# Designing a Minibinder for a DUF4259 Domain-Containing Protein

The target is a DUF4259 domain-containing protein from Bacteria.

Target sequence: MWGERPWDNDQAADWLGGLMEKTSLPDKVRHTLRLANKGPDEETTPLLRAAAWCLIQLGHIYVWPVSELEDDLKLAIHALELVLQDEEYCYNEAIITKIKEEQKTLQERLDLICNKAS

Starting binder sequence: GSDISDEELEELVEEAVELVLEQAEEFGEEYSEDEREEIREEMREIAPEVKEEAEEFREENPEIDEELFKAIMINMLIERYMERMMRS

Modelled complex:
């Protein structure tokens, strides 16, 4: 009864990516990440961390819109670098460690995508 | 921010279920009432884990935009539901 739905086949990426676009999540995340282009800003730091966290949770091949995934991962890695420069946000070592782990996760995914593309 | 109440979490579950059903209809699938309830029950089983992870994140980032936070949680529910279904 379960298991033979549209997302069970070779078109899973189209199904999930389309659903996420309906929620506007990928567009909202990308827009937020681009605020990093303005440089460090204490008002945007929590937004950058949240947008990058979304890619930690959902930024996978077959889940995130595939045409945007590489660029969005690059934006998220850059955004977290700016978050690490915000001394008020990064007030203790535990949060710094978590953010660095998030960057590593994102970088590993980016490396996988870039290796497949070559 | 404050902890996510049980009522708020249930609203997110219902939103996630509706999104899955709407997407299924666009792909030509129609779900019976029993199938709809199965999706809802599965989302409810996932919801405590999503709540726990989201609250930990919000504690570290208390000024998170509320609409973004909700959207992330709804999509986490959907992604983990899909992951469970692909394994079963």
């Amino acid at each position: 009864m379960w298991g033979e739905r549209p997302w069970d086949n070779d078109q899973a990426a189209d199904w999930l990516g389309g659903l996420m676009e309906k929620t506007s999540l990928p567009d909202k995340v990308r827009h937020t990440l681009r605020l990093a282009n303005k440089g460090p800003d204490e008002e945007t730091t929590p937004l950058l961390r949240a947008a990058a966290w979304c890619l930690i949770q959902l930024g996978h091949i077959y889940v995130w819109p595939v045409s945007e995934l590489e660029d969005d991962l690059k934006l998220a890695i850059h955004a977290l670098e700016l978050v690490l420069q915000d001394e008020e946000y990064c007030y203790n070592e535990a949060i710094i460690t978590k953010i660095k782990e998030e960057q590593k996760t994102l970088q590993e995914r980016l490396d996988l995508i870039c290796n497949k593309a070559s | 921010g404050s902890d996510i109440s049980d009522e708020e979490l249930e609203e997110l579950v219902e939103e996630a279920v509706e999104l899955v059903l709407e997407q299924a209809e666009e792909f030509g699938e129609e779900y019976s009432e029993d199938e709809r309830e199965e999706i809802r029950e599965e989302m409810r089983e996932i919801a405590p884990e999503v709540k726990e992870e989201a609250e930990e994140f919000r504690e570290e980032n208390p000024e998170i935009d509320e609409e973004l936070f909700k959207a992330i949680m709804i999509n986490m529910l959907i992604e983990r539901y899909m992951e469970r279904m692909m394994r079963s």

Every structure and binding outcome described here comes from computation; none has been measured in a laboratory.

## 1. Glu67→Leu with Leu68→Ser

What happens when two neighbours on the binder's helix 3 change character, with acidic Glu67 becoming greasy Leu and greasy Leu68 becoming small, polar Ser?

Result: Predicted binding is reduced, so the starting design remains the running best. Neither the starting design nor this variant settles into a dependable modelled pose, so there are no contacts to compare. One possible reason is the loss of a greasy side chain at 68, but the two substitutions arrive together and their effects cannot be separated.

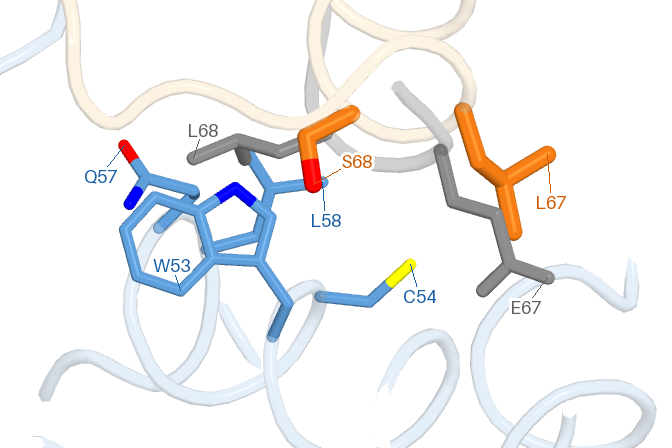
Close-up of Leu68→Ser and Glu67→Leu, with the old binder laid onto the new pose, old side chains gray, new ones orange and target residues blue, among them Trp53, Cys54, Gln57 and Leu58. These views use one predicted model apiece and draw its polar contacts as dashes; some don't hold up in repeat predictions, and the text doesn't count them.

## 2. Glu38→Pro with Leu68→Trp

Can helix 2 take a proline in place of Glu38 while Leu68 on helix 3 grows into the much larger, aromatic Trp?

Result: Predicted binding is essentially unchanged, and the starting design stays in place. The new Trp68 lies against the target's Lys28, Val29, Thr32 and Ala51, while Pro38 makes no lasting contact with the target. The broad Trp side chain probably finds surface to cover, yet that contact brings no predicted gain in this pairing.

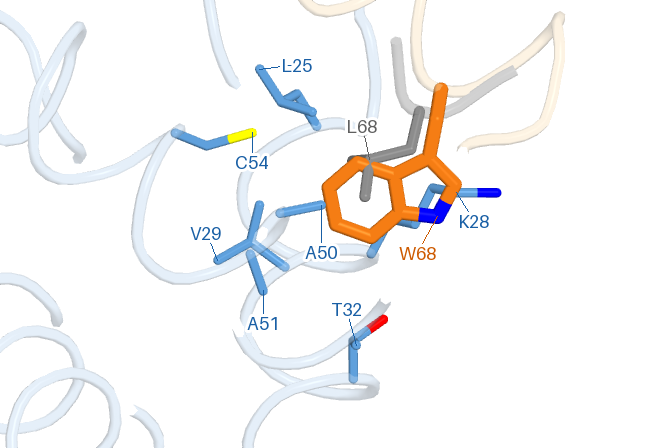
Close-up of Leu68→Trp beside target residues including Lys28, Val29, Thr32 and Ala51.

## 3. Glu53→Ala

Glu53 sits on the binder's helix 2. What if its charged side chain is cut back to the single methyl group of Ala?

Result: This variant comes out ahead in the prediction and becomes the running best, so Ala53 is carried forward. The starting design offers no reliable pose to read; in the variant, Ala53 only grazes the target's Trp53. So slight a contact does not explain the gain. Removing an unneeded charge may help, but that is a guess.

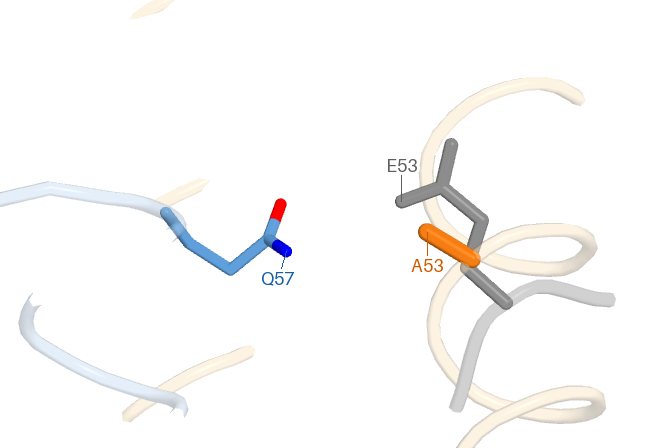
Close-up of Glu53→Ala, with the target's Gln57 drawn.

## 4. Glu56→Asp with Leu68→Phe

Does helix 2 care about the length of an acidic side chain, tested by shortening Glu56 to Asp, when Leu68 on helix 3 also becomes the aromatic Phe?

Result: Predicted affinity falls, and the running best is kept. There, Glu56 forms a salt bridge with the target's Lys98 and Leu68 rests on the target's Ala50. The variant has no dependable pose, so neither contact can be traced further. Asp keeps the negative charge but is shorter, which may weaken its reach to Lys98; the share owed to Phe68 is unknown.

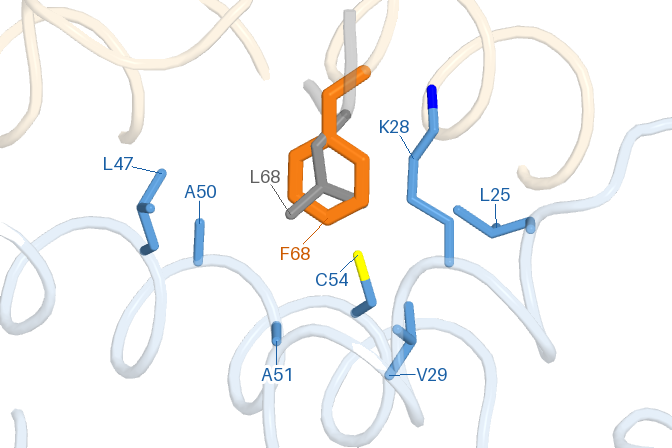
Close-up of Leu68→Phe beside target residues including Leu25, Lys28, Val29 and Ala50.

## 5. Phe27→Tyr with Leu68→Gly

How does the interface respond if Phe27, on helix 1, gains a hydroxyl group as Tyr, while Leu68 on helix 3 loses its side chain altogether as Gly?

Result: The pair is predicted to be badly damaging, and the running best stands. Before the change, Phe27 lies against the target's Trp15 and Leu68 against the target's Ala50. Afterwards the model finds no reliable arrangement. Gly68 has no side chain with which to cover Ala50, a likely part of the loss, although Tyr27 may contribute too.

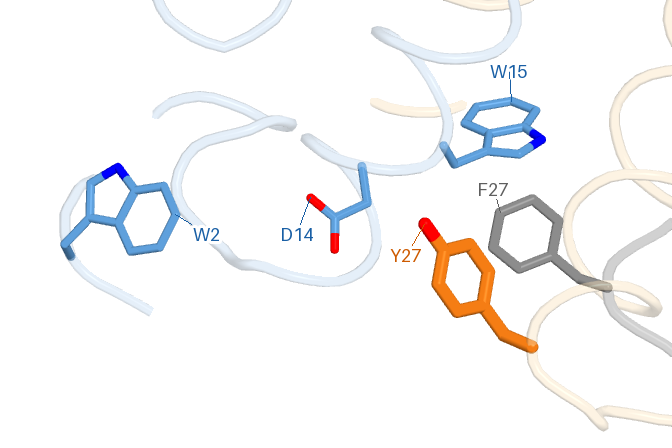
Close-up of Phe27→Tyr with the target's Trp2, Asp14 and Trp15.

## 6. Gln23→Gly

What does Gln23, on helix 1, contribute, if Gly removes its whole side chain?

Result: Predicted binding is reduced, so Gln23 stays. In the running best, its side chain hydrogen-bonds to the backbone of the target's Trp15 and to the target's Lys22, and it also rests on Trp15 and Leu19 of the target. The variant yields no dependable pose. Gly can supply none of these side-chain contacts, which plausibly accounts for the drop.

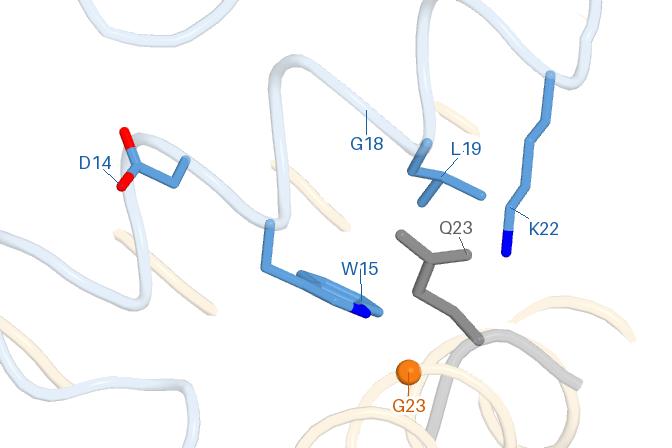
Close-up of Gln23→Gly with target residues Asp14, Trp15, Gly18, Leu19 and Lys22.

## 7. Glu26→Tyr with Glu60→Ala

Two acidic residues go at once: Glu26 on helix 1 becomes Tyr, and Glu60 on helix 2 becomes Ala. Can the interface do without both charges?

Result: Predicted affinity falls sharply, and both glutamates remain in the running best. There, Glu26 forms a salt bridge with the target's Lys22, while Glu60 bridges the target's Arg49 and Lys98, despite sitting near the like-charged Glu102 of the target. The variant has no settled pose. Losing negative charges that face basic residues is a likely cause, though the pair does not show which one matters more.

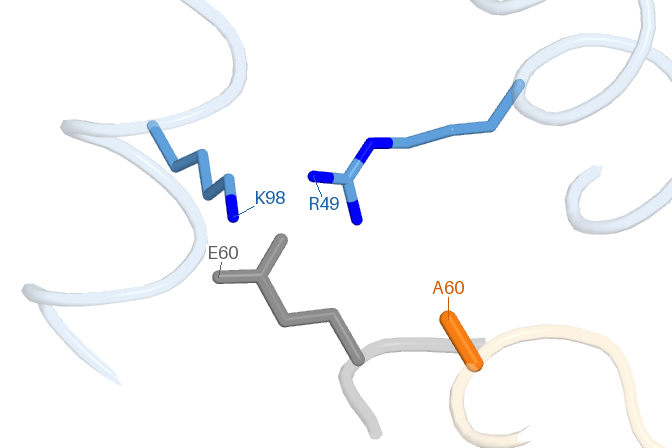
Close-up of Glu60→Ala with the target's Arg49 and Lys98.

## 8. Glu79→Gln

Glu79 lies on helix 3. Does it matter if its acidic group is swapped for the neutral amide of Gln, at nearly the same size?

Result: The variant comes out behind in the prediction, and Glu79 is retained. In the running best this residue rests against the target's Leu58 and Val63, both greasy, and the variant has no dependable pose. Since size barely changes, the loss of charge is the natural suspect, but no charged partner appears among the contacts, so they leave the result unexplained.

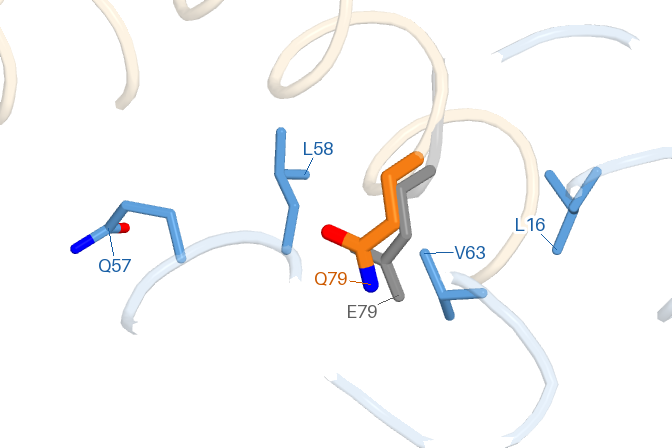
Close-up of Glu79→Gln with target residues Leu16, Gln57, Leu58 and Val63.

## 9. Leu19→Phe with Ala71→Arg

Is there room for more bulk, with the binder's Leu19 on helix 1 becoming Phe and Ala71 on helix 3 becoming the long, positively charged Arg?

Result: The combination is predicted to be severely damaging, and the running best is unchanged. There, the binder's Leu19 sits against the target's Thr23, and Ala71 lightly brushes the target's Leu25. The variant gives no reliable pose. Both new side chains are larger than the old ones, so crowding is a reasonable inference, but the blame cannot be divided between them.

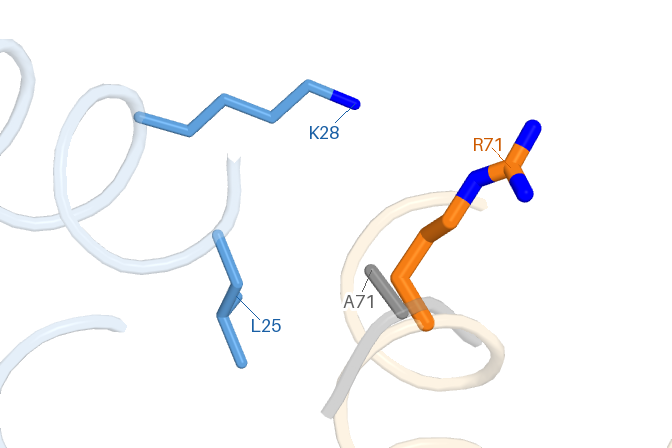
Close-up of Ala71→Arg, with the variant laid onto the earlier design's pose, beside the target's Leu25 and Lys28.

## 10. Glu29→Val with Leu68→Phe

What if Glu29, in the loop after helix 1, trades its charge for the greasy side chain of Val, with Leu68 on helix 3 becoming Phe?

Result: Predicted binding is reduced, and neither substitution is carried forward. In the running best, Glu29 has only a glancing contact with the target's Met1, and Leu68 rests on the target's Ala50. The variant lacks a settled pose. Such modest starting contacts do not explain the loss, nor do they show which substitution causes it.

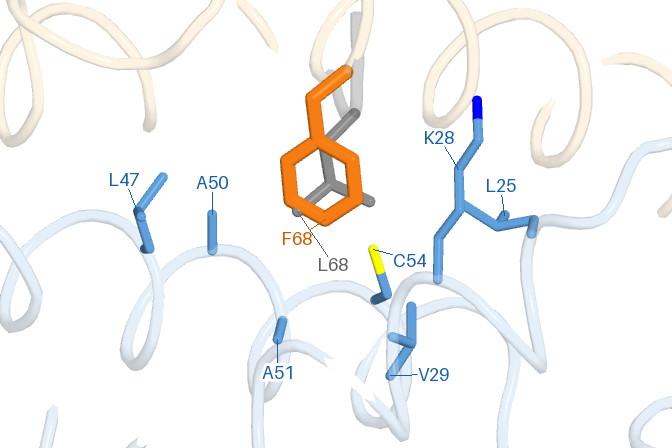
Close-up of Leu68→Phe with target residues including Lys28, Val29, Ala50 and Cys54.

## 11. Phe69→Met with Glu79→Gln

On helix 3, can flexible Met stand in for the aromatic Phe69 while Glu79 becomes neutral Gln?

Result: This variant falls behind in the prediction, leaving the running best as it was. Phe69 normally lies against the target's Trp53, and Glu79 against the target's Leu58 and Val63; the variant shows no reliable pose. Glu79→Gln alone already lowers predicted binding, so it may account for the loss here. Whether Met69 adds to the harm remains open.

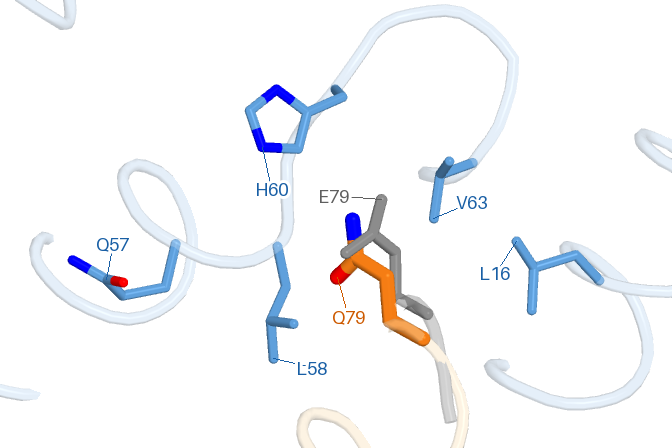
Close-up of Glu79→Gln with target residues including Leu16, Leu58, His60 and Val63.

## 12. Asn61→Phe with Asn75→Ala

Two polar asparagines give way to greasy residues: Asn61, in the loop between helices 2 and 3, becomes Phe, and Asn75 on helix 3 becomes Ala. Is the exchange worth the hydrogen bonds it may cost?

Result: Predicted affinity rises by a large margin, and both substitutions enter the running best. Asn61 had a hydrogen bond to the target's Tyr89; Phe61 instead covers the target's Arg49, Ala50 and Trp53. Asn75 had a hydrogen bond to the target's Thr23 and touched Leu25; Ala75 now rests on the target's Met20, Thr23 and Leu25.

The modelled pose also shifts. The binder's Leu19, Val20 and Gln23 pick up the target's Lys22, Leu19 and Gly18 respectively, while Val20 leaves the target's Trp15, Glu56 loses its salt bridge to Lys98, and Phe57 moves off Arg49. More greasy contact probably drives the gain, but the two substitutions are not tested apart.

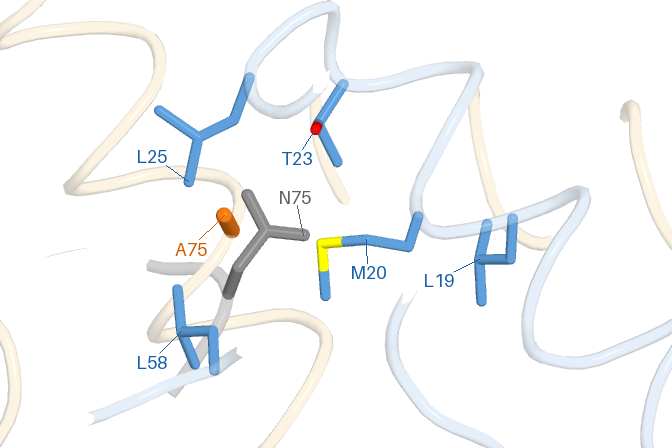
Close-up of Asn75→Ala with target residues Leu19, Met20, Thr23, Leu25 and Leu58.

## 13. Glu22→Pro with Glu26→Phe

Helix 1 now loses two acidic residues, Glu22 to Pro and Glu26 to the aromatic Phe. How much does the interface rely on them?

Result: The pair is predicted to be strongly damaging, and the running best keeps both glutamates. There, Glu22 just reaches the target's Lys22, whereas Glu26 holds a salt bridge with that same lysine. The variant has no dependable pose. Phe cannot replace the negative charge opposite Lys22, a plausible reason for the fall, but Pro22 may share the blame.

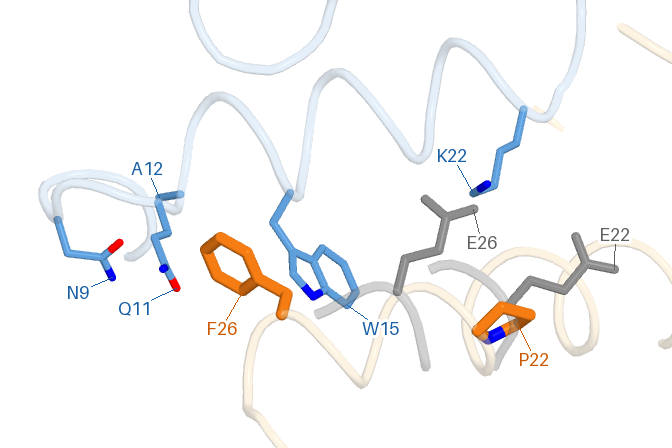
Close-up of Glu26→Phe and Glu22→Pro, with the variant laid onto the earlier design's pose, beside target residues including Gln11, Trp15 and Lys22.

## 14. Phe27→Met with Ala71→Tyr

Does Phe27 on helix 1 need its aromatic ring, or will Met do, when Ala71 on helix 3 also grows into Tyr?

Result: Predicted binding is greatly reduced, and the running best holds. In it, Phe27 lies over the target's Gln11, Asp14 and Trp15, while Ala71 fits against the target's Leu25 and Lys28. No reliable pose emerges for the variant. Tyr is far bulkier than Ala, so crowding at 71 is one likely reason; the loss of the ring at 27 is another possible contributor.

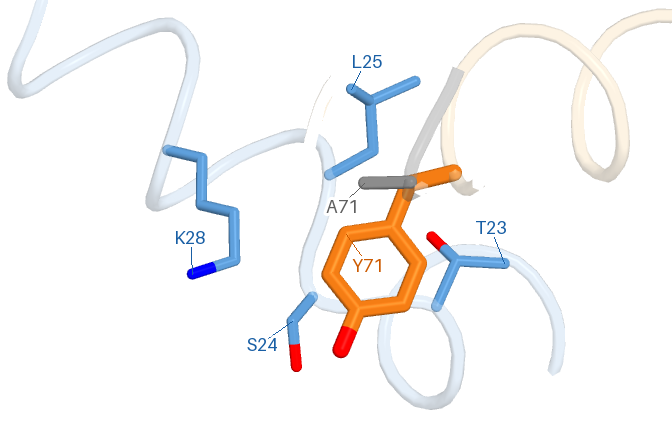
Close-up of Ala71→Tyr with target residues Thr23, Ser24, Leu25 and Lys28.

## 15. Phe61→Tyr

At loop position 61, does adding a hydroxyl group to the aromatic ring of Phe make a difference?

Result: Predicted affinity stays about the same, so Phe61 remains in the running best. Both residues cover the target's Arg49, Ala50 and Trp53. Tyr preserves the aromatic ring and almost all of the size of Phe, which probably explains why the substitution is tolerated.

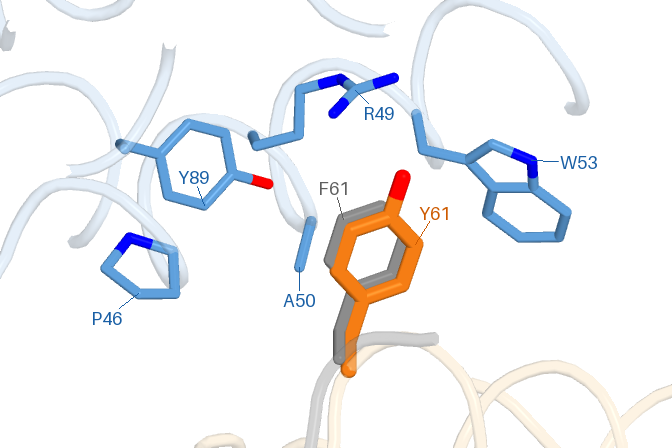
Close-up of Phe61→Tyr with target residues Pro46, Arg49, Ala50, Trp53 and Tyr89.

## 16. Val17→Ala with Leu68→Phe

Val17 on helix 1 shrinks to Ala as Leu68 on helix 3 becomes Phe. What does this combination do in the current pose?

Result: The combination is predicted to be advantageous, and both substitutions are carried forward in a new running best. Position 17 has no lasting target contact before or after. Leu68 makes only faint contact with the target's Lys28, Leu25 and Thr32, whereas Phe68 lies firmly against Leu25, Lys28 and Val29. Nearby, the binder's Ile72 gains the target's Leu25, while Phe27 gives up Asp14.

The larger Phe side chain probably helps through this added contact. Still, Leu68→Phe falls behind in two earlier pairings, made before the pose shifted, and Val17→Ala is never tried alone, so the credit stays shared.

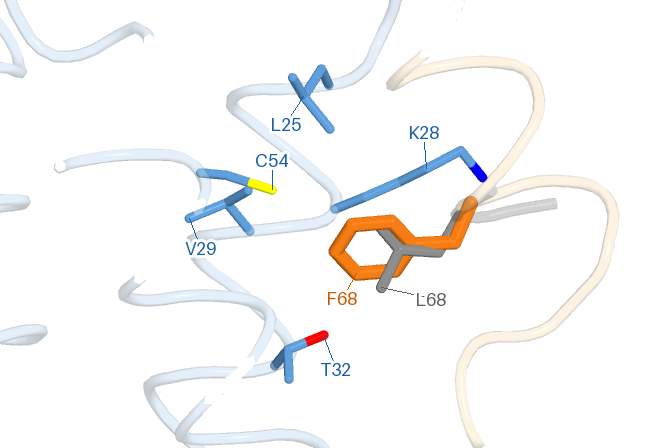
Close-up of Leu68→Phe with target residues Leu25, Lys28, Val29, Thr32 and Cys54.

## 17. Glu63→Gln

Glu63 sits in the loop before helix 3. Does its negative charge count for anything, if Gln takes over at similar size?

Result: Predicted binding is about level, and Glu63 stays in the running best. Either residue rests on the target's Pro46, although the binder's Ile72 loses its contact with the target's Leu25. Pro46 carries no charge, so a neutral side chain of similar size likely serves as well.

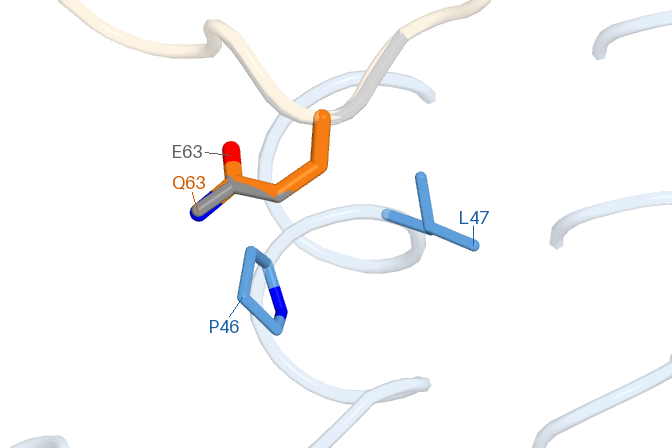
Close-up of Glu63→Gln with the target's Pro46 and Leu47.

## 18. Gln23→Gly

Gln23→Gly returns, now on a changed background. Does helix 1 still depend on this side chain?

Result: Predicted affinity falls again, and Gln23 is kept. Its side chain hydrogen-bonds to the backbone of the target's Trp15 and rests on the target's Trp15, Gly18, Leu19 and Lys22. Gly23 retains only a hydrogen bond from its own backbone to Trp15.

Elsewhere, the binder's Phe27 gains the target's Pro6 and Ile78 gains Met20, but Leu19 and Ile74 both lose Thr23, and Val20 loses the target's Leu19. The missing side chain is the likely cause, in keeping with the earlier test.

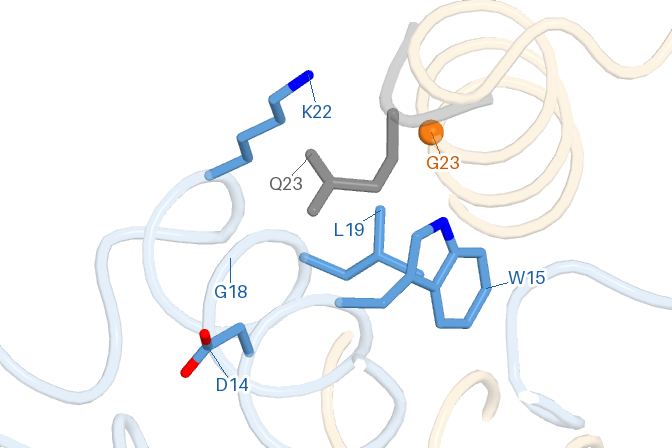
Close-up of Gln23→Gly with target residues Asp14, Trp15, Gly18, Leu19 and Lys22.

## 19. Glu29→Phe with Phe68→Trp

Can two larger aromatic side chains, Phe for Glu29 in the loop after helix 1 and Trp for Phe68 on helix 3, extend the interface?

Result: The variant comes out behind in the prediction, and the running best is retained. Phe29 touches the target's Glu4, Arg5 and Pro6, where Glu29 meets only Pro6. Trp68 reaches the target's Lys28, Thr32, Ala50 and Ala51, but gives up the Leu25 and Val29 contacts of Phe68. The count of neighbours grows while predicted binding drops, so the contacts alone do not explain the outcome.

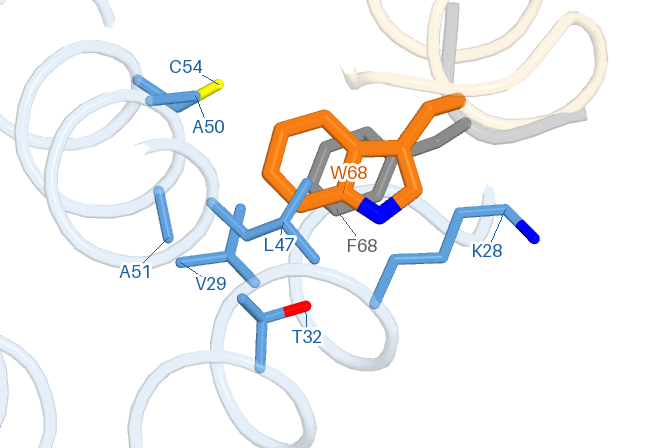
Close-up of Phe68→Trp with target residues including Lys28, Val29, Thr32, Ala50 and Ala51.

## The overall best design

The overall best is the variant with Val17→Ala and Leu68→Phe, which also carries Glu53→Ala, Asn61→Phe and Asn75→Ala. Its predicted binding is far better than that of the starting design, and its modelled interface is confident.

Final binder sequence: GSDISDEELEELVEEAAELVLEQAEEFGEEYSEDEREEIREEMREIAPEVKEAAEEFREEFPEIDEEFFKAIMIAMLIERYMERMMRS

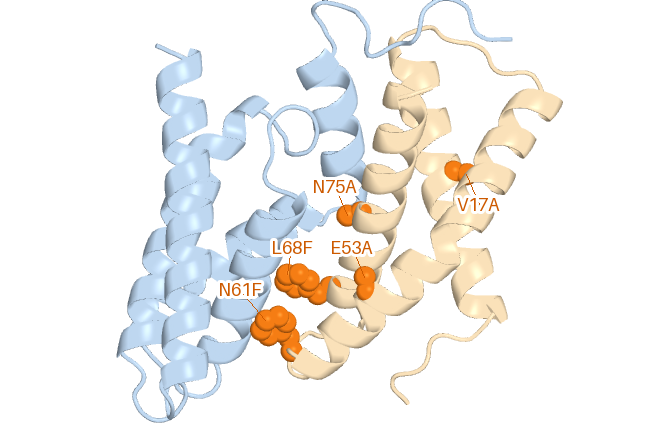
The whole final complex, with the target pale blue, the binder pale orange and the side chains that differ from the start shown as orange spheres.

## What this target wants from a binder

The predictions favor a greasy, well-fitted core with acidic residues placed opposite the target's basic ones.

On helix 1, Gln23 has the clearest support: losing its side chain lowers predicted binding on two backgrounds. A side chain that can both hydrogen-bond to the backbone of the target's Trp15 and cover its surroundings suits this position. Phe27 lies against the target's Gln11 and Trp15; Tyr and Met both accompany large predicted losses there, though always beside another substitution.

At loop position 61, an aromatic side chain suits the target's Arg49, Ala50 and Trp53, with Phe and Tyr predicted to be equivalent. On helix 3, small Ala fits at 75 against the target's Met20, Thr23 and Leu25, and at 71 against Leu25 and Lys28. Arg and Tyr at 71 both appear in strongly damaging pairs, so bulk there is best avoided.

Position 68 depends on context. Phe belongs to the best design, where it covers the target's Leu25, Lys28 and Val29, but it loses in earlier pairings. Trp shows no predicted gain in either of its pairings, and Ser and Gly appear only in losing ones. A greasy side chain of intermediate size is the favored choice, with some doubt.

For charge, the final model pairs Glu26 with the target's Lys22, Glu60 with Lys98 and Glu67 with Lys28. Variants that remove these acids are all predicted to be worse, but each also changes another residue. Charge is not needed everywhere: Glu63 tolerates Gln, and Glu53 is better as Ala. Glu79 should stay, since Gln is predicted to be worse there even alone, for reasons the contacts do not reveal.

Met82, Met85 and Met86 on helix 3 all rest on the target's Trp7, with Met82 also reaching Trp15, Leu16 and Leu19. They look important in the model, but no variant tests them. What to avoid, then, is stripping away side chains that already fill the interface, forcing bulk into tight positions, and assuming that more contacts must mean stronger predicted binding.